# Designing a minibinder against bacterial dihydrofolate reductase

The target is a bacterial dihydrofolate reductase.

Target sequence: MLVSIIVAASENNVIGINNMLPWRLSTDLKYFKSTTLGKPIVMGRKTFESLGKPLPGRPNIVITRQADYQPEGVYVVGSIKEGIEKAKTFEGEELFITGGSQIFEQAWPLIERIYLTRVYAVVPGDAFFPQIDGSEFELVSDERHEADEKNEHPFSFQVWERIKY

Starting binder: MSLEEQLKALVRMPEEEQVEWLREQMRKAAEELGLTPKEFKRAMLKAVAYYGRDNSPLQFAWADIEDILERLVEEEEQ

All structures and binding outcomes here are computer predictions, not laboratory measurements.

## Asp54Asn/Phe60Trp

What happens with Asp54Asn in the binder's third helix and Phe60Trp in its fourth? The candidate ranks better and becomes the baseline. Phe60 rests against the target's Leu29 and Leu51. Trp60 keeps both, extends to Leu21 and Phe32, and hydrogen-bonds through its backbone to Lys33. Position 54 only grazes the target's Met20 either way. The larger ring probably fills a hydrophobic patch more completely, though the mutations are not tested separately.

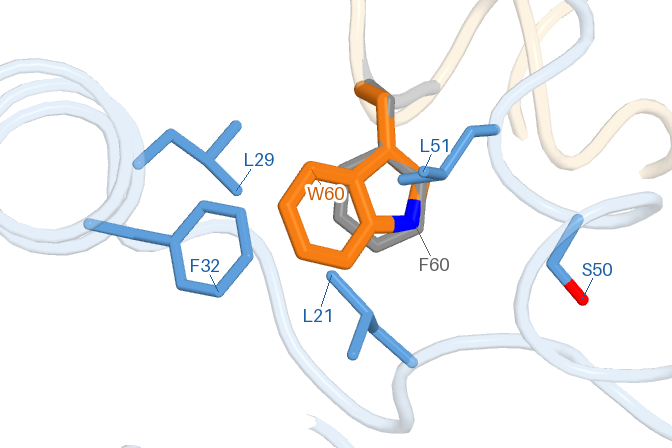
Phe60Trp beside the target's Leu21, Leu29, Phe32 and Leu51, with the old side chain gray, the new one orange and target residues blue. These views use one predicted model apiece and draw its polar contacts as dashes; the text counts only contacts that most of the models share.

## Ser56Tyr/Pro57Asp

How does the binder take Ser56Tyr/Pro57Asp, at the start of helix 4? It ranks far worse, and no reliable bound arrangement emerges. In the baseline, Ser56 nestles against the target's Met20 and Ser50 and hydrogen-bonds to the Ser50 backbone, while Pro57 lies on Ser50, Leu51 and Gly52. A bulky ring or a new charge could each disrupt so close a fit.

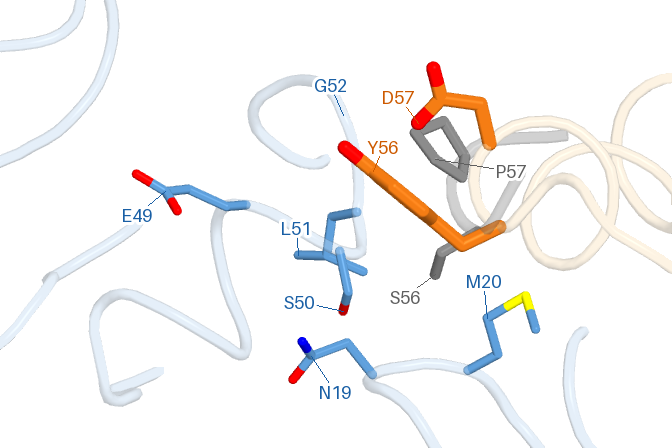
Ser56Tyr/Pro57Asp near the target's Met20, Ser50, Leu51 and Gly52.

## Glu66Asp

Does shortening an acid in helix 4, Glu66Asp, matter? The ranking is essentially unchanged, so Glu66 stays. Aspartate keeps the salt bridges to the target's Lys30 and Lys150 but no longer packs against Lys150, which also ends up near the binder's like-charged Lys41. Retaining the negative charge seems sufficient here.

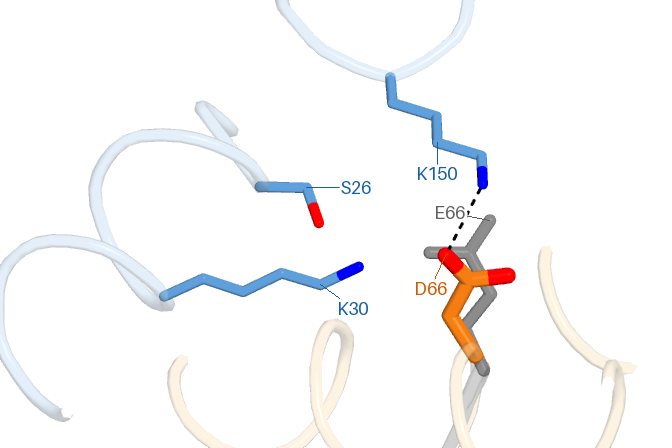
Glu66Asp with the target's Ser26, Lys30 and Lys150.

## Met44Ile/Trp62Glu

What about Met44Ile in helix 3 with Trp62Glu in helix 4? This pair ranks better and is carried forward. Trp62 leans on the target's Ser26 and Lys150, whereas Glu62 forms a salt bridge with Arg24 and a hydrogen bond with Ser26. The binder's Ala49, Ala63 and Glu66 gain packing, although Trp60 loses its backbone hydrogen bond. Neither residue at 44 holds a lasting target contact, so the likelier explanation is that an acid suits this polar, positive spot.

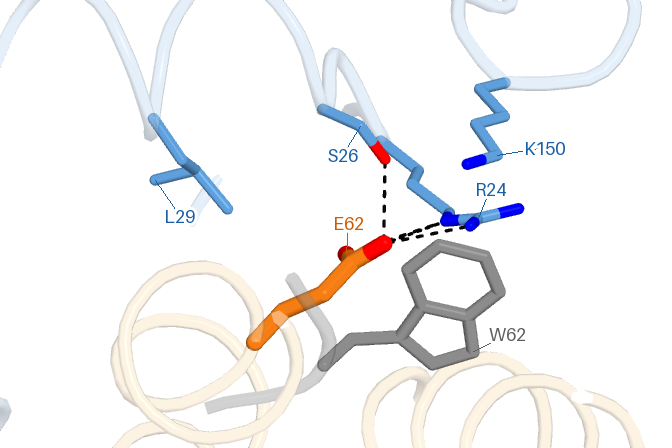
Trp62Glu among the target's Arg24, Ser26, Leu29 and Lys150.

## Glu15Thr/Ser56Arg

Where does Glu15Thr in helix 2, combined with Ser56Arg, leave the design? It ranks far worse, with no dependable placement on the target. Glu15 only skims the target's Lys53 and Pro56, but Ser56 hydrogen-bonds to the backbone of Asn19 and Ser50. A long, charged arginine may not fit where serine does, though Glu15Thr could contribute.

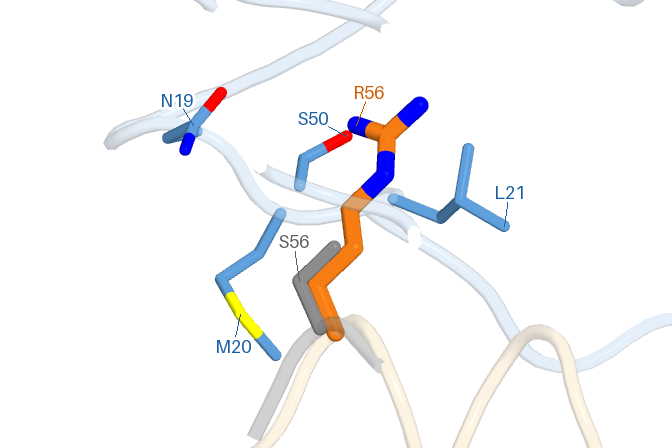
Ser56Arg near the target's Asn19, Met20, Leu21 and Ser50.

## Trp60Phe/Glu62Tyr

How do Trp60Phe and Glu62Tyr fare together in helix 4? Far worse than the baseline, in the predicted ranking. Phe60 still finds hydrophobic partners, adding the target's Lys33 and Leu55 while losing Leu21. Tyr62 merely lies against Arg24, giving up both the salt bridge and the hydrogen bond to Ser26. Those polar losses are a plausible cause, but this pair cannot apportion the cost.

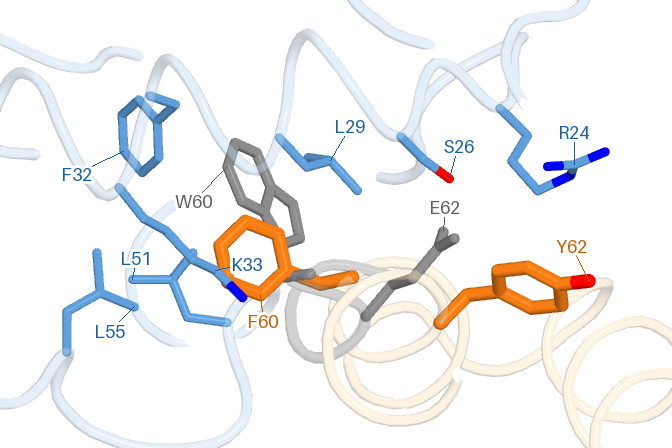
Trp60Phe/Glu62Tyr with the target's Arg24, Ser26, Leu29, Phe32 and Leu51.

## Gln18Glu/Glu66Gln

What if Gln18Glu adds an acid to helix 2 while Glu66Gln removes one from helix 4? The candidate ranks far worse, and its binding position becomes uncertain. Gln18 hardly reaches the target's Lys53, whereas Glu66 pairs with both Lys30 and Lys150. Neutral glutamine cannot form those salt bridges. Since aspartate was tolerated, the lost charge is the leading suspect.

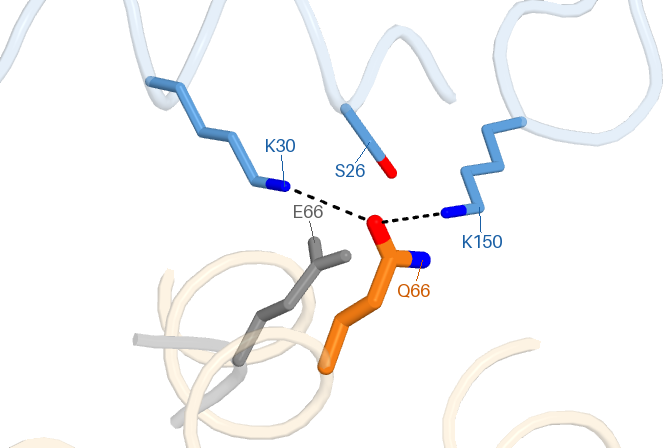
Glu66Gln beside the target's Ser26, Lys30 and Lys150.

## Val11Thr/Arg53Ile

What comes of Val11Thr in helix 1 and Arg53Ile in helix 3? The result ranks worse. Before and after, binder position 11 just brushes the target's Lys53, and binder position 53 its Met20. The contacts do not explain the decline.

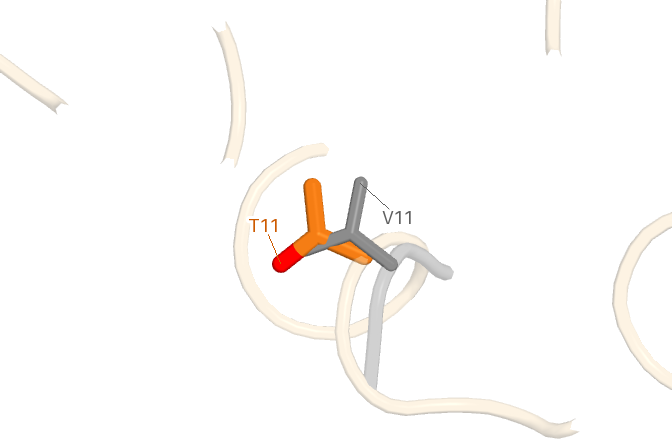
Val11Thr, with no target residue close enough to be drawn.

## Ser56Gln/Asp64Trp

How does helix 4 respond to Ser56Gln/Asp64Trp? The design ranks far worse. Gln56 packs against the target's Asn19, Met20 and Ser50, but its hydrogen bond to the Ser50 backbone shifts to Met20. Trp64 spreads over the target's Lys33, Leu55 and Pro56, sacrificing the salt bridge between Asp64 and Lys33. Extra packing apparently does not compensate for the original polar interactions, though either mutation could be responsible.

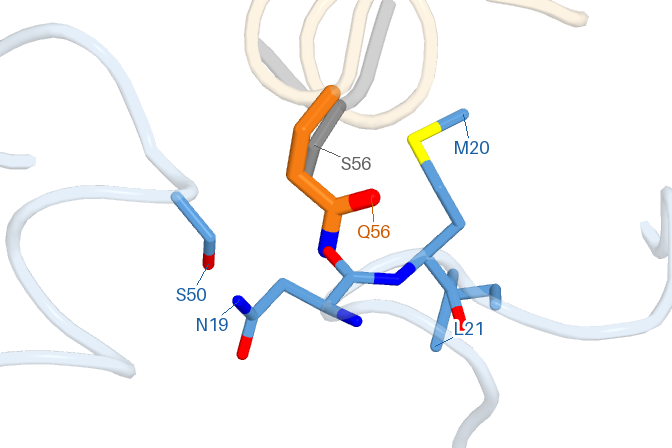
Ser56Gln near the target's Asn19, Met20, Leu21 and Ser50.

## Ala30Arg

What does Ala30Arg do in the binder's second helix? It ranks better, giving a new baseline. Neither side chain makes sustained contact with the target, and the only interface change is that the binder's Arg12 stops packing on the target's Gly52. The gain belongs to this mutation, but the contacts offer no reason for it.

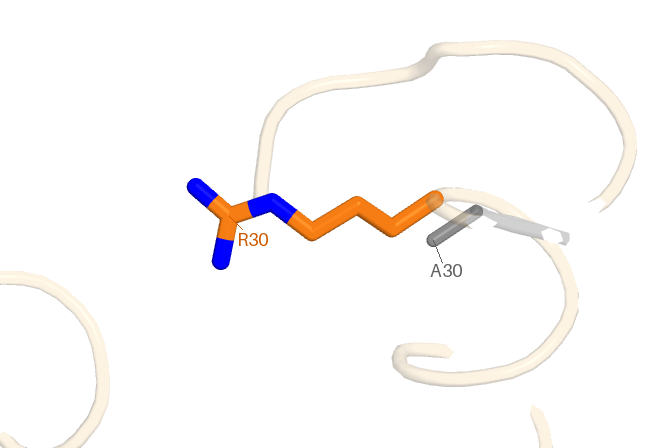
Ala30Arg, with no target residue near enough to appear.

## Glu62Tyr

What does Glu62Tyr do on its own? It ranks far worse. Tyrosine again rests on the target's Arg24, without the salt bridge or the Ser26 hydrogen bond. The binder's Ala49 and Glu66 lose packing on Arg24 and Lys30 respectively, and new contacts from Glu66 and Glu70 to Lys150 do not rescue the design. This isolates a preference for glutamate over tyrosine, probably for its charge, and could account for the earlier Trp60Phe/Glu62Tyr result.

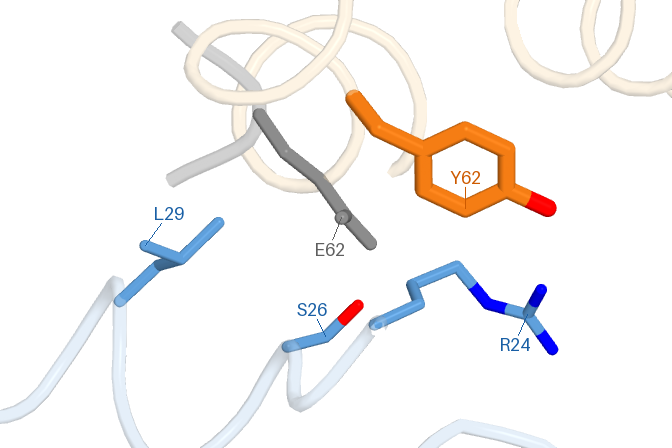
Glu62Tyr with the target's Arg24, Ser26 and Leu29.

## Asp64Ser/Glu66Asp

What follows from Asp64Ser/Glu66Asp in helix 4? The pair ranks far worse. Ser64 scarcely meets the target's Lys33, so that salt bridge disappears. Asp66 keeps its bridge to Lys30 but this time loses Lys150. Glu66Asp alone made little difference on an earlier baseline, which points toward Asp64Ser, although the shorter acid may cost more here.

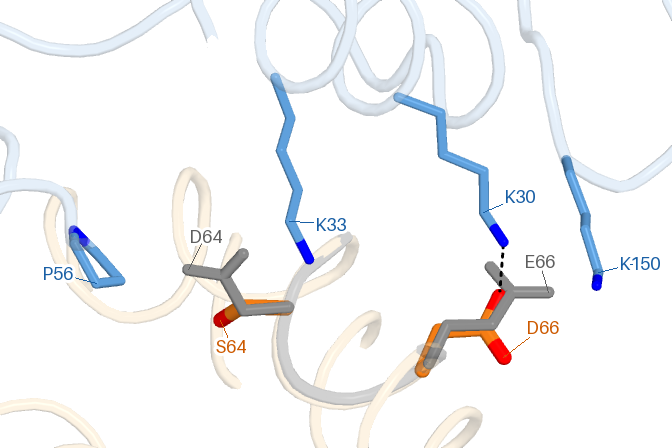
Asp64Ser/Glu66Asp near the target's Lys30, Lys33 and Lys150.

## Lys46Glu/Asn55Trp

And Lys46Glu in helix 3, with Asn55Trp in the loop that follows? This candidate ranks better and takes over as the baseline. Position 46 stays free of regular target contact, and Trp55, like Asn55, only grazes the target's Met20. Elsewhere, the binder's Gln59 gains packing on Met20 and Glu62 on Leu29, while Arg12 and Ser56 lose hydrogen bonds to the backbone of Gly52 and Asn19 respectively. Helix 4 may settle differently, or a more negative binder may suit this lysine-rich surface, but neither mutation can be credited alone.

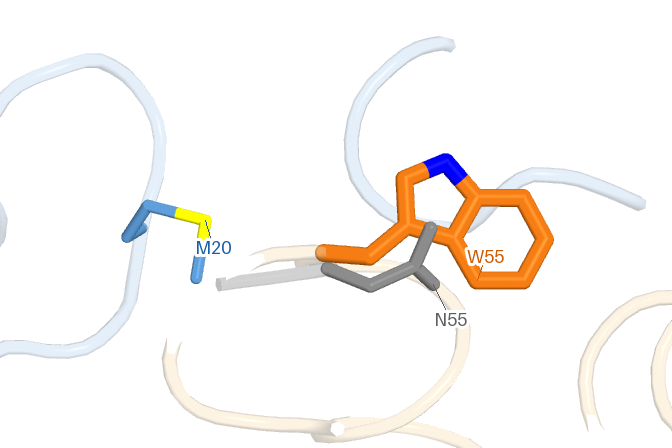
Asn55Trp beside the target's Met20.

## Leu45Gly/Glu70Gln

What is the effect of Leu45Gly in helix 3 and Glu70Gln in helix 4? The ranking is far worse. Gly45 loses leucine's faint contact with the target's Arg24 and Lys150. Gln70 gives up the salt bridge to Lys30, and the binder's Glu66 stops packing on that lysine. The missing charge may matter, as may glycine's tendency to destabilize a helix.

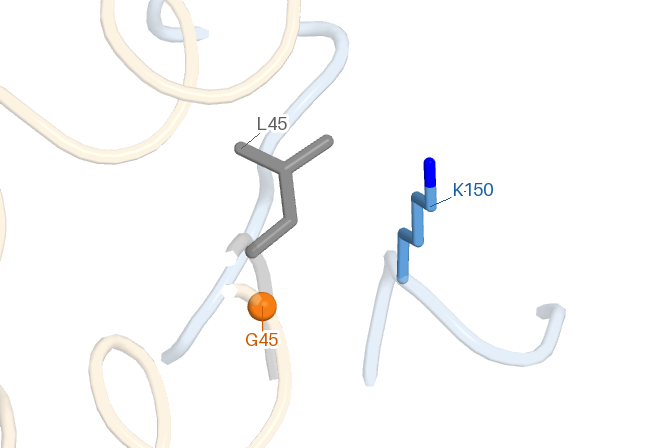
Leu45Gly near the target's Lys150.

## Ser56Tyr/Ala63Lys

How does Ser56Tyr/Ala63Lys in helix 4 compare? It ranks far worse and yields no trustworthy complex. Tyrosine replaces the serine that hydrogen-bonds to the target's Ser50 backbone. Lysine replaces an alanine tucked against the target's Leu29 and Lys30, bringing bulk and positive charge beside another lysine. Either could spoil the fit.

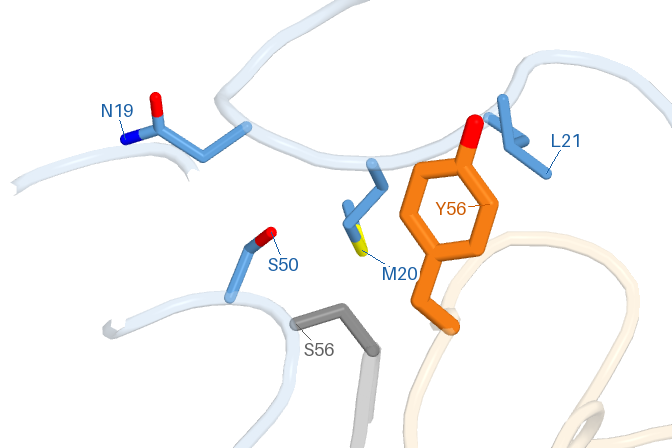
Ser56Tyr near the target's Asn19, Met20, Leu21 and Ser50.

## What the target wants

The best design carries Ala30Arg/Met44Ile/Lys46Glu/Asp54Asn/Asn55Trp/Phe60Trp/Trp62Glu. It ranks far better than the starting binder, and its interface is predicted with confidence.

Final binder: MSLEEQLKALVRMPEEEQVEWLREQMRKAREELGLTPKEFKRAILEAVAYYGRNWSPLQWAEADIEDILERLVEEEEQ

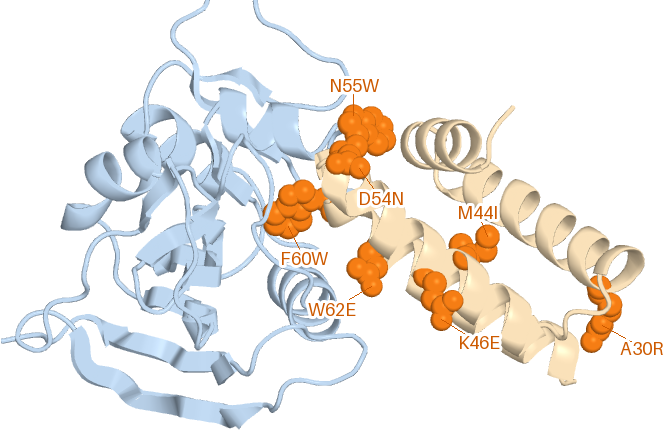
The final complex, with the target pale blue, the binder pale orange and side chains that differ from the start as orange spheres.

The predictions favor an interface carried by the binder's fourth helix. At its center, a large aromatic residue, Trp60, covers the target's Leu21, Leu29, Phe32 and Leu51, while Gln59 packs on Met20 and Leu21 and hydrogen-bonds to the Leu21 backbone. Compact residues occupy the close approaches: Ser56 and Pro57 against the target's Ser50 to Gly52, and Ala63 against Leu29 and Lys30. Every candidate that enlarges Ser56 ranks far worse, though each also carries another mutation.

Around this center, the predictions favor acids facing the target's basic residues: Glu62 to Arg24, Asp64 to Lys33, Glu66 to Lys150, Asp67 to Lys30 and Lys33, and Glu70 to Lys30. Position 62 has the most direct support, and Asp67 is never varied. Positions with little or no target contact can also move the ranking, for unclear reasons. The changes to avoid, on these predictions, are crowding positions 56, 57 or 63 and replacing the interface acids with neutral side chains, even ones that add packing.